A minibinder against a Virgibacillus glutaredoxin family protein

The starting design was a helical minibinder of 77 residues, modelled against a glutaredoxin family protein from Virgibacillus. All structures and binding outcomes described here are computed predictions, with no affinity measurements behind them.

Target sequence: MNYSITICSSDSCRFCIKLKKWLDESGISYINKDVNDKDVLEEFNNYNVNAIPFTIIFDENSRKEEKITGFNPEKIMNILENLI

Starting design: EEEEEEITEEDIEELMEELFSQTEEIIKKASEKNQEKVLKIIMMFFAYLNQADSPEEFKKAAEVVNNMLDKILKKLS

Predicted structure:
């Protein structure tokens, strides 16, 4: 598959931990960005979203970005399913 | 005594058999270059099922996965 997943999260966020555990068990790679890092927090704020986990799925072929706010595995599954 | 609303082990087995049947058909229909992609998505669906903490949560998750597998089958048809 030709996509990338980035998750803006915190280690103290229970839903962030649950989301990442699900992706780990799925064998799906993602980039974790810790919102306690001030550069990450600045980048996160540019999306105008104030909730974590925040997930970005980037389709390398179409160059389109899908954004998911909060713990929503069903939406993530729908997006990834459409990339095949 | 009628406790027919409870989800039984047989109900769970039937749901799993249906999901495995859909999965097998998808794998058979997927092209060689799509096989890796399809397998990763199927693993993601079953990992989602594995997070269910009760028979009721499992049934709801299985219905979600069933719908998604059906959509993949229709795309491969």
């Amino acid at each position: 598959m030709n996509y990338s997943i980035t998750i803006c999260s915190s280690d103290s966020c229970r839903f962030c931990i649950k989301l990442k555990k699900w992706l780990d068990e799925s064998g799906i790679s993602y980039i974790n960005k810790d919102v306690n890092d001030k550069d990450v927090l600045e980048e996160f704020n540019n999306y105008n979203v104030n909730a974590i986990p925040f997930t970005i799925i980037f389709d390398e072929n179409s160059r389109k970005e899908e954004k998911i706010t909060g713990f929503n595995p069903e939406k993530i599954m729908n997006i990834l399913e459409n990339l095949i | 005594e009628e406790e027919e609303e409870e989800i039984t082990e047989e109900d769970i087995e039937e749901l799993m058999e249906e999901l495995f049947s859909q999965t097998e058909e998808i794998i058979k229909k997927a092209s060689e270059k799509n096989q890796e992609k399809v397998l990763k998505i199927i693993m993601m669906f079953f990992a989602y099922l594995n997070q269910a903490d009760s028979p009721e949560e499992f049934k709801k998750a299985a219905e979600v996965v069933n719908n998604m597998l059906d959509k993949i089958l229709k795309k491969l048809s």

The binder lay with its second and third helices against a mostly helical face of the target. From the second helix, Met44 rested among the target's Trp22, Ser26, Ile28, Met77 and Leu80, and its backbone hydrogen-bonded to Trp22. Nearby, the binder's Tyr48 met the target's Trp22, Pro73 and Met77. The third helix ran along the target's Glu74, Asn78 and Glu81. Each candidate carried one or more swaps in the binder and was compared with the reference, the best design up to that point.

The first candidate combined p.Met43Gln, p.Met44Tyr and p.Ala47His, and was strongly disfavored by the calculation. Tyr44 kept the backbone hydrogen bond but lost its packing against the target's Trp22, Met77 and Leu80. His47 gained a hydrogen bond to the backbone of target Glu25, while Gln43 found no lasting partner. A rigid ring may have suited this hydrophobic patch less than flexible methionine, although the swaps were not separated.

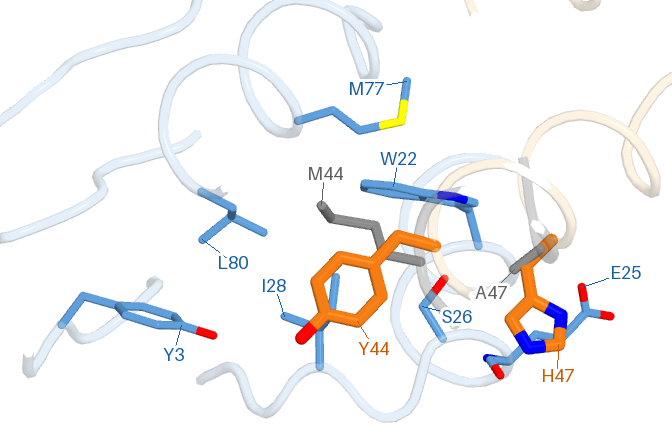
The swaps p.Met44Tyr and p.Ala47His near target Trp22, Glu25, Met77 and Leu80, with old side chains in gray, new ones in orange and target residues in blue. These views use one predicted model apiece and draw its polar contacts as dashes; the description keeps to bonds found in a majority of the models.

With p.Gln51Ile, p.Asp53Glu and p.Lys71Arg, predicted binding was stronger. Ile51 retained glutamine's contacts with the target's Lys18 and Trp22 and added Lys21 and Phe71, where aromatic rings and lysine stems offer nonpolar surface. Glu53, one carbon longer than the unengaged aspartate, formed salt bridges with the target's Arg14 and Lys18. Arg71 preserved lysine's polar links to target Asn78 and Glu81. All three swaps passed into the new reference, sharing the credit.

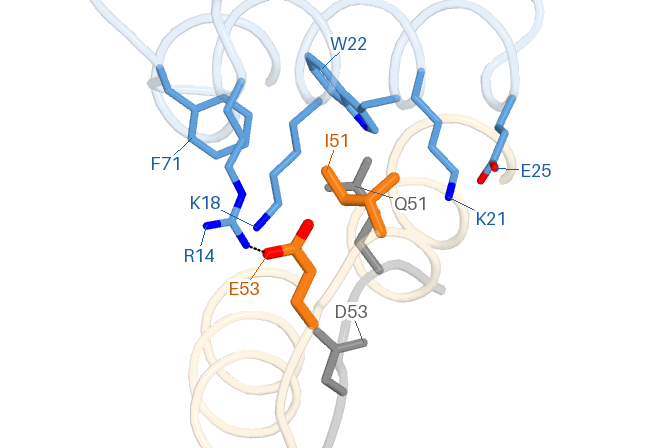
The swaps p.Gln51Ile and p.Asp53Glu with target Arg14, Lys18, Lys21, Trp22 and Phe71.

The combination of p.Ile41Leu, p.Phe45Val and p.Tyr48Trp was inferior by the score. Leu41 lost touch with the target's Ile84, and the small Val45 only grazed Met77, on which phenylalanine had rested. Trp48 kept the same partners as tyrosine, so thinner packing at the other two positions was a plausible cause.

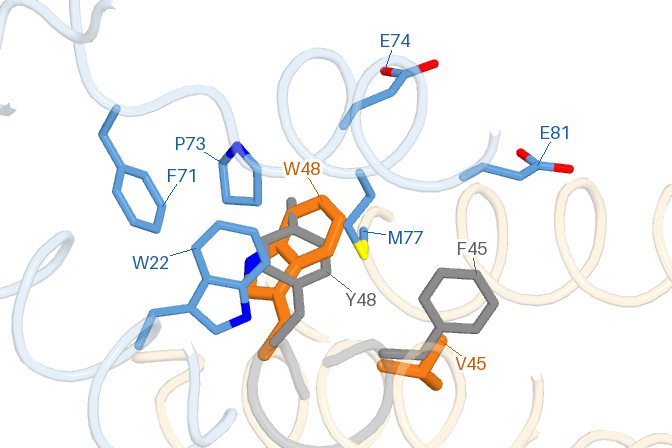
The swaps p.Tyr48Trp and p.Phe45Val with target Trp22, Pro73 and Met77.

On its own, p.Ala47Thr was predicted to be deleterious. Alanine had lain against the target's Glu25 and Ser26, whereas threonine met Trp22 and Glu25, and the binder's Ile51 lost contact with target Lys21. A branched side chain may have been awkward where the two helices approached closely.

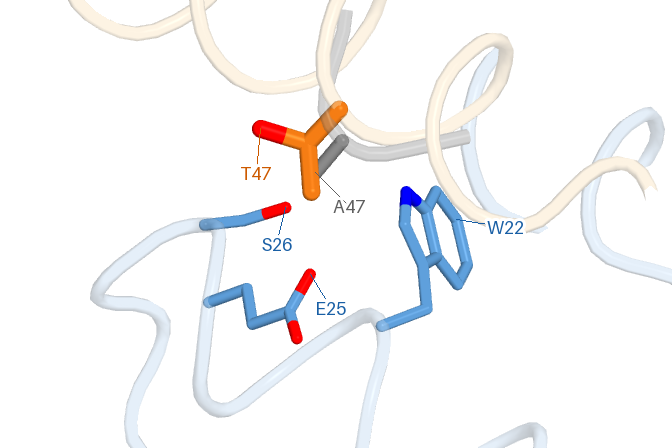
The swap p.Ala47Thr with target Trp22, Glu25 and Ser26.

A candidate bearing p.Phe45Trp, p.Ala47His and p.Ile72Lys was disfavored by the calculation. Trp45 extended to the target's Glu81, His47 bonded to the backbone of Glu25, and Lys72 paired with Glu81. However, the binder's Arg71 lost its own salt bridge to that glutamate, and Ile51 came away from target Lys18 and Lys21. The new contacts appeared to come at the expense of existing ones.

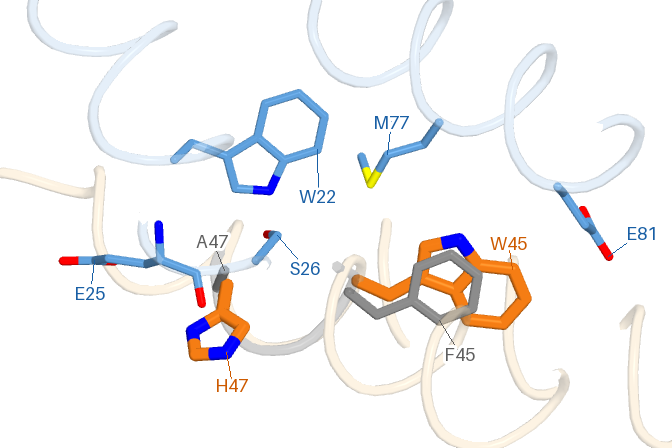
The swaps p.Ala47His and p.Phe45Trp with target Glu25, Ser26, Met77 and Glu81.

Predicted binding was weaker after the single swap p.Lys37Val. Valine still touched the target's terminal Ile84, as lysine had, but the binder's Lys40 no longer did. Valine's low helix propensity or the missing charge may have mattered; the contacts alone did not settle the cause.

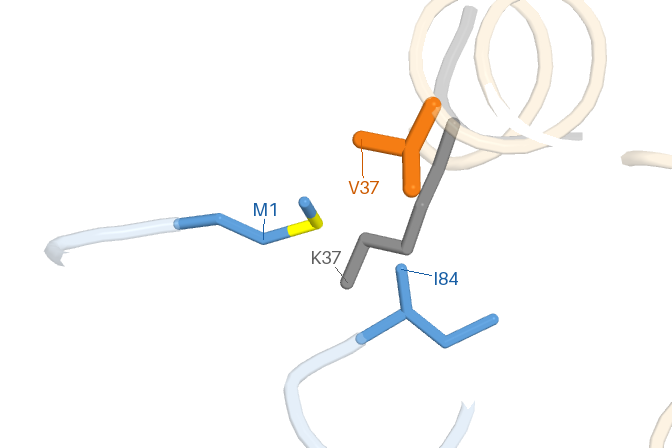
The swap p.Lys37Val with target Met1 and Ile84.

The swap p.Val64Ile was predicted to be neutral, and the reference was retained. Both side chains leaned on the target's Glu74, and the extra carbon found no new partner.

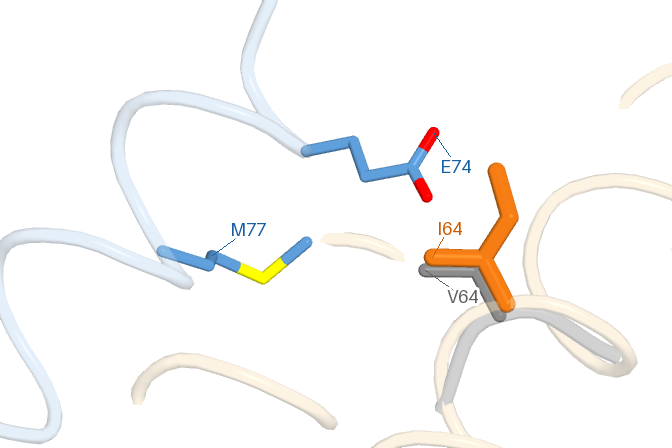
The swap p.Val64Ile with target Glu74 and Met77.

Together, p.Met44Trp, p.Ala47Thr and p.Glu53Ala were inferior by the score. Trp44 reached the target's Ile84 but stopped packing against Trp22 and Ser26, while Thr47 added a contact with Trp22. Ala53 could not maintain the salt bridges to target Arg14 and Lys18. Since threonine had already been unfavorable alone, the result said little about the tryptophan itself.

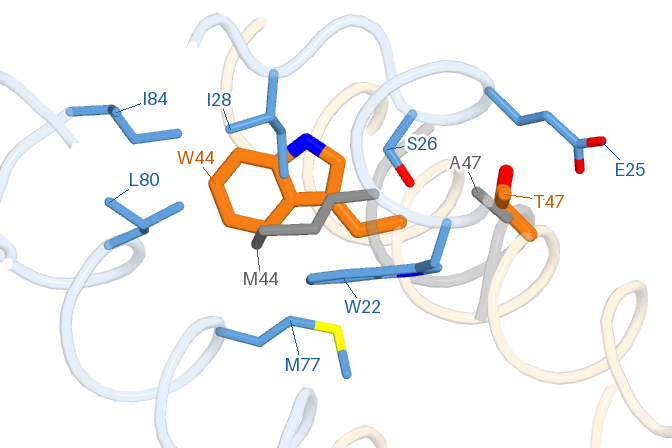
The swaps p.Met44Trp and p.Ala47Thr with target Trp22, Ser26, Ile28 and Ile84.

For p.Ile41Tyr, p.Met44Phe and p.Asn50Ala, predicted binding was much weaker. Tyr41 gave up the target's Ile84 and hydrogen-bonded to the backbone of Glu81. Ala50, like asparagine, only brushed target Glu25. Phe44 kept most of methionine's partners but, like the other aromatic replacements, no longer packed against target Trp22. That recurring loss was suggestive, though the contacts did not fully explain so large a decline.

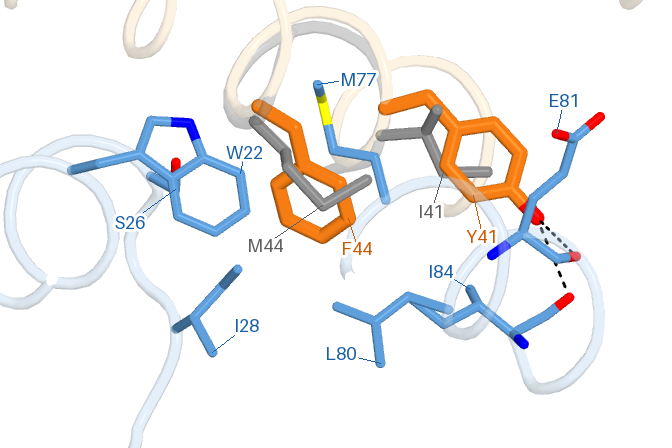
The swaps p.Met44Phe and p.Ile41Tyr with target Trp22, Met77, Glu81 and Ile84.

The set p.Lys40Trp, p.Phe45Ile and p.Ile51Thr was predicted to be strongly deleterious. Trp40 spread from the target's Ile84 onto Met1, Tyr3 and Ile28 and bonded to the backbone of Ser26. Meanwhile Ile45 scarcely reached target Met77, and Thr51 lost its packing on Lys18 and Lys21, though its backbone bonded to Lys18. The binder's Tyr48 also parted from target Trp22. Gains at the rim apparently could not offset a looser center.

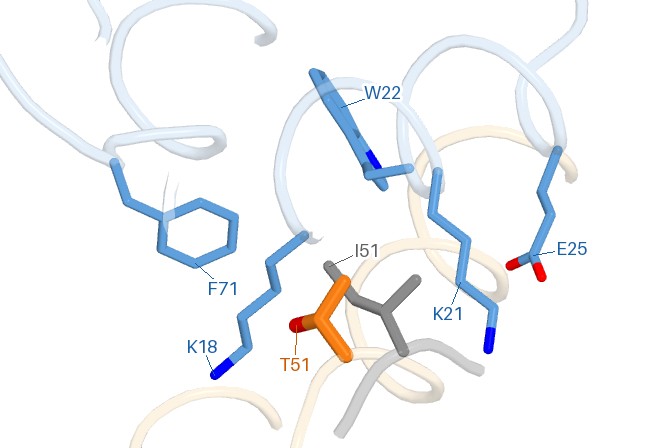
The swap p.Ile51Thr with target Lys18, Lys21, Trp22 and Phe71.

The calculation disfavored p.Lys40Ser, p.Ile51Val and p.Glu57Val in combination. Ser40 fell short of the target's Ile84, Val51 kept Lys21 and Trp22 but lost Lys18 and Phe71, and Val57 gave up a salt bridge to Lys18. Each swap shortened a side chain and removed contact, so any could have contributed.

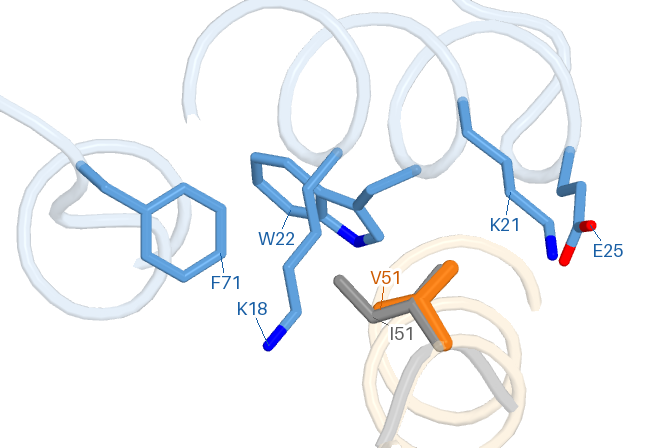
The swap p.Ile51Val with target Lys18, Lys21, Trp22 and Phe71.

The lone swap p.Tyr48Gly was far inferior by the score. Tyrosine had covered the target's Trp22, Pro73 and Met77, whereas glycine made only glancing contact with Trp22. The binder's Met44 also lost target Leu80, and its Met68 lost target Glu74. Removing the ring probably left a hollow in the middle of the interface, and glycine may also have destabilized the helix.

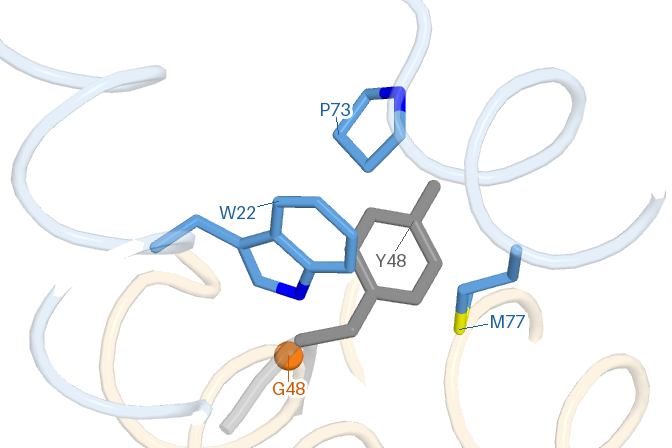
The swap p.Tyr48Gly with target Trp22, Pro73 and Met77.

Introducing p.Lys37Pro, p.Ile51Asn and p.Glu57Ala made predicted binding weaker. Pro37, a residue that generally fits helices poorly, shifted from the target's Ile84 to Met1. Asn51 replaced isoleucine's nonpolar packing with hydrogen bonds to target Lys21 and Glu25, and Ala57 lost the salt bridge to Lys18. Such hydrogen bonds compete with water and may have been a poor exchange.

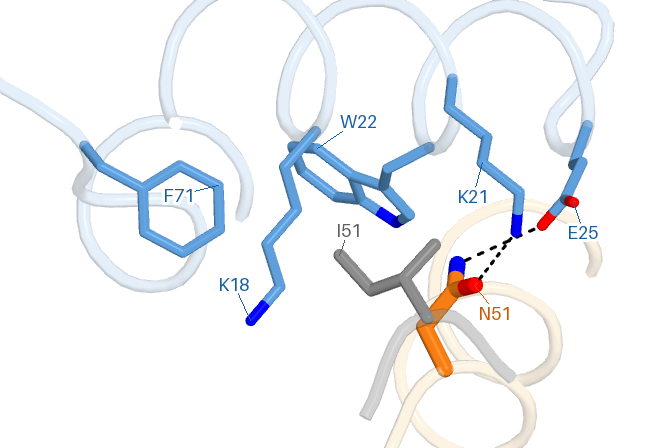
The swap p.Ile51Asn with target Lys21, Trp22, Glu25 and Phe71.

The candidate with p.Met43Tyr, p.Glu53Tyr and p.Ile72Val was predicted to be deleterious. Tyr43 settled against the target's Ser26 and Val72 against Glu81, where their predecessors had made only marginal contact. Tyr53, however, had no stable partner, and the lost salt bridges to target Arg14 and Lys18 seemed the likeliest cost.

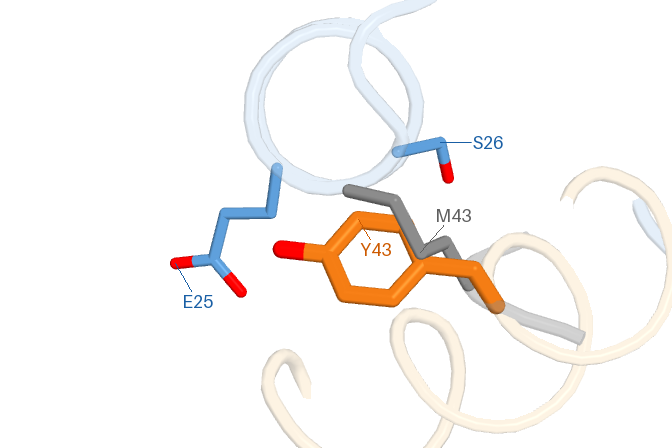
The swap p.Met43Tyr with target Glu25 and Ser26.

The swaps p.Tyr48Asn, p.Glu53Leu and p.Val64Ile were heavily disfavored by the calculation. The binder could not be placed on the target with confidence, so no new contacts could be assigned. Ile64 had been neutral alone, which pointed toward the loss of the ring at 48, the charge at 53, or both.

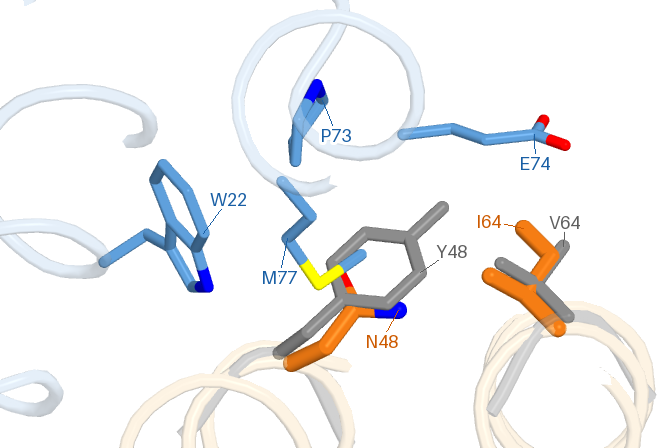
The swaps p.Tyr48Asn and p.Val64Ile with target Trp22, Pro73, Glu74 and Met77.

By itself, p.Met43Arg was predicted to be beneficial, and it joined the reference. Methionine had only skimmed the target's Glu25 and Ser26. Arginine hydrogen-bonded to the backbone of both and lay against Ser26. These residues end a target helix, where exposed carbonyl oxygens suit a long, positively charged donor. That probably explained the gain, as neither glutamine nor tyrosine had made these bonds.

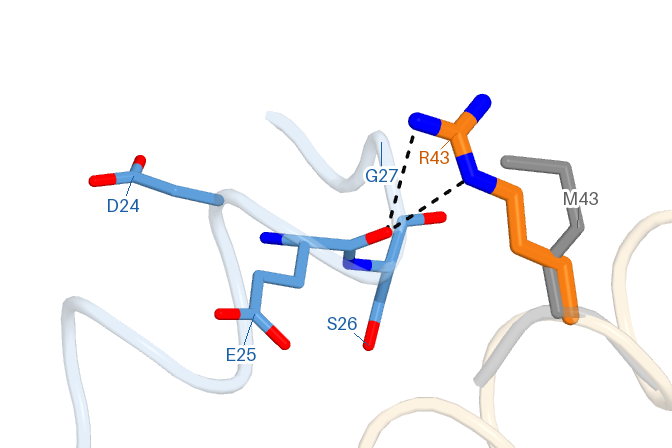
The swap p.Met43Arg with target Asp24, Glu25, Ser26 and Gly27.

A candidate carrying p.Glu1Asn, p.Tyr48Trp and p.Phe58Lys was superior by the score and became the reference. Trp48 held the target's Trp22, Pro73 and Met77 and now also reached Glu74. Positions 1 and 58 had no persistent target contact before or after. Elsewhere, the binder's Lys37, Asn50 and Lys60 gained polar links to the target's Glu81 backbone, Glu25 and Glu74, respectively, while its Ile41 and Met44 lost some packing. Trp48 had earlier appeared in an unfavorable combination, so its effect may have depended on its neighbors, and indirect effects of the other two swaps could not be excluded.

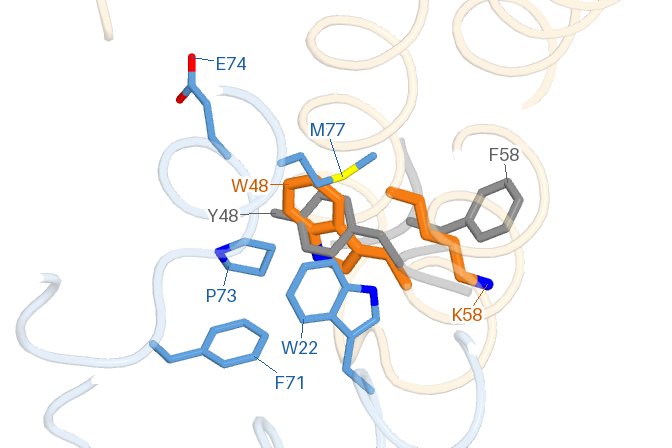
The swaps p.Tyr48Trp and p.Phe58Lys with target Trp22, Pro73, Glu74 and Met77.

In this background, p.Ala47Thr gave weaker predicted binding. Threonine again traded the target's Ser26 for Trp22. The binder's Met44 regained its packing on target Trp22 and Leu80, so lost contacts did not account for the result. Threonine's branching and lower helix propensity remained possible explanations for both single tests.

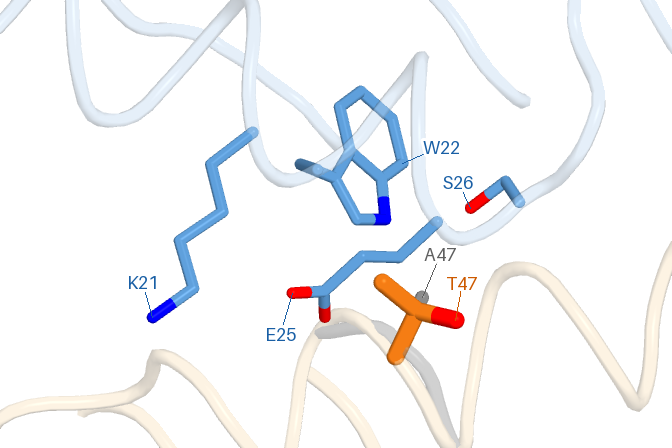
The swap p.Ala47Thr with target Lys21, Trp22, Glu25 and Ser26.

The best design overall therefore carried p.Glu1Asn, p.Met43Arg, p.Tyr48Trp, p.Gln51Ile, p.Asp53Glu, p.Phe58Lys and p.Lys71Arg. Its predicted binding was much stronger than that of the starting design, and its interface was modelled with confidence.

Final design: NEEEEEITEEDIEELMEELFSQTEEIIKKASEKNQEKVLKIIRMFFAWLNIAESPEEKKKAAEVVNNMLDRILKKLS

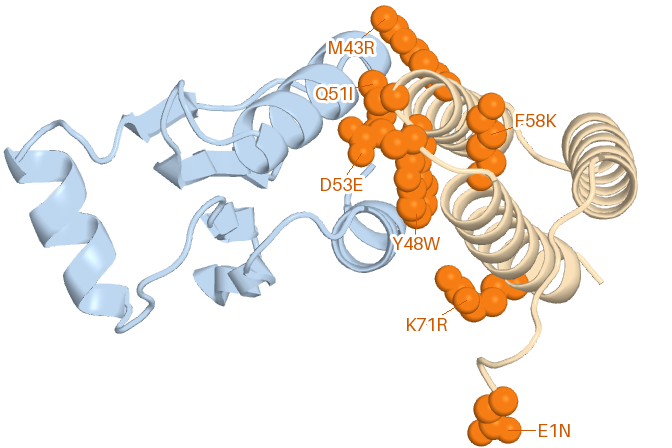
The whole final complex, with the target in pale blue, the binder in pale orange and the side chains that differ from the start as orange spheres.

For this target, the predictions favored a nonpolar center on the binder's second helix. Position 48 called for a large aromatic ring, tyrosine or tryptophan, over the target's Trp22, Pro73 and Met77. Beside it, alanine was preferred at 47, and isoleucine at 51 bridged the target's Lys18, Lys21, Trp22 and Phe71. Methionine at 44 and phenylalanine at 45 were never improved upon, although these positions and 51 were varied only in combinations.

Around that center, the predictions favored long, charged side chains: Arg43 at the backbone of target Glu25 and Ser26, Glu53 and Glu57 at target Lys18, Lys60 at target Glu74, Arg71 at target Asn78 and Glu81, and Lys37 near the target's C terminus. Of these, only Arg43 and Lys37 had support from single swaps. The clearest changes to avoid were removing the ring at 48 and placing threonine at 47 or valine at 37. Aromatic rings at 44, smaller or polar residues at 51 and loss of the acid at 53 appeared only in disfavored candidates, and added contacts at the rim did not rescue candidates that had loosened the center.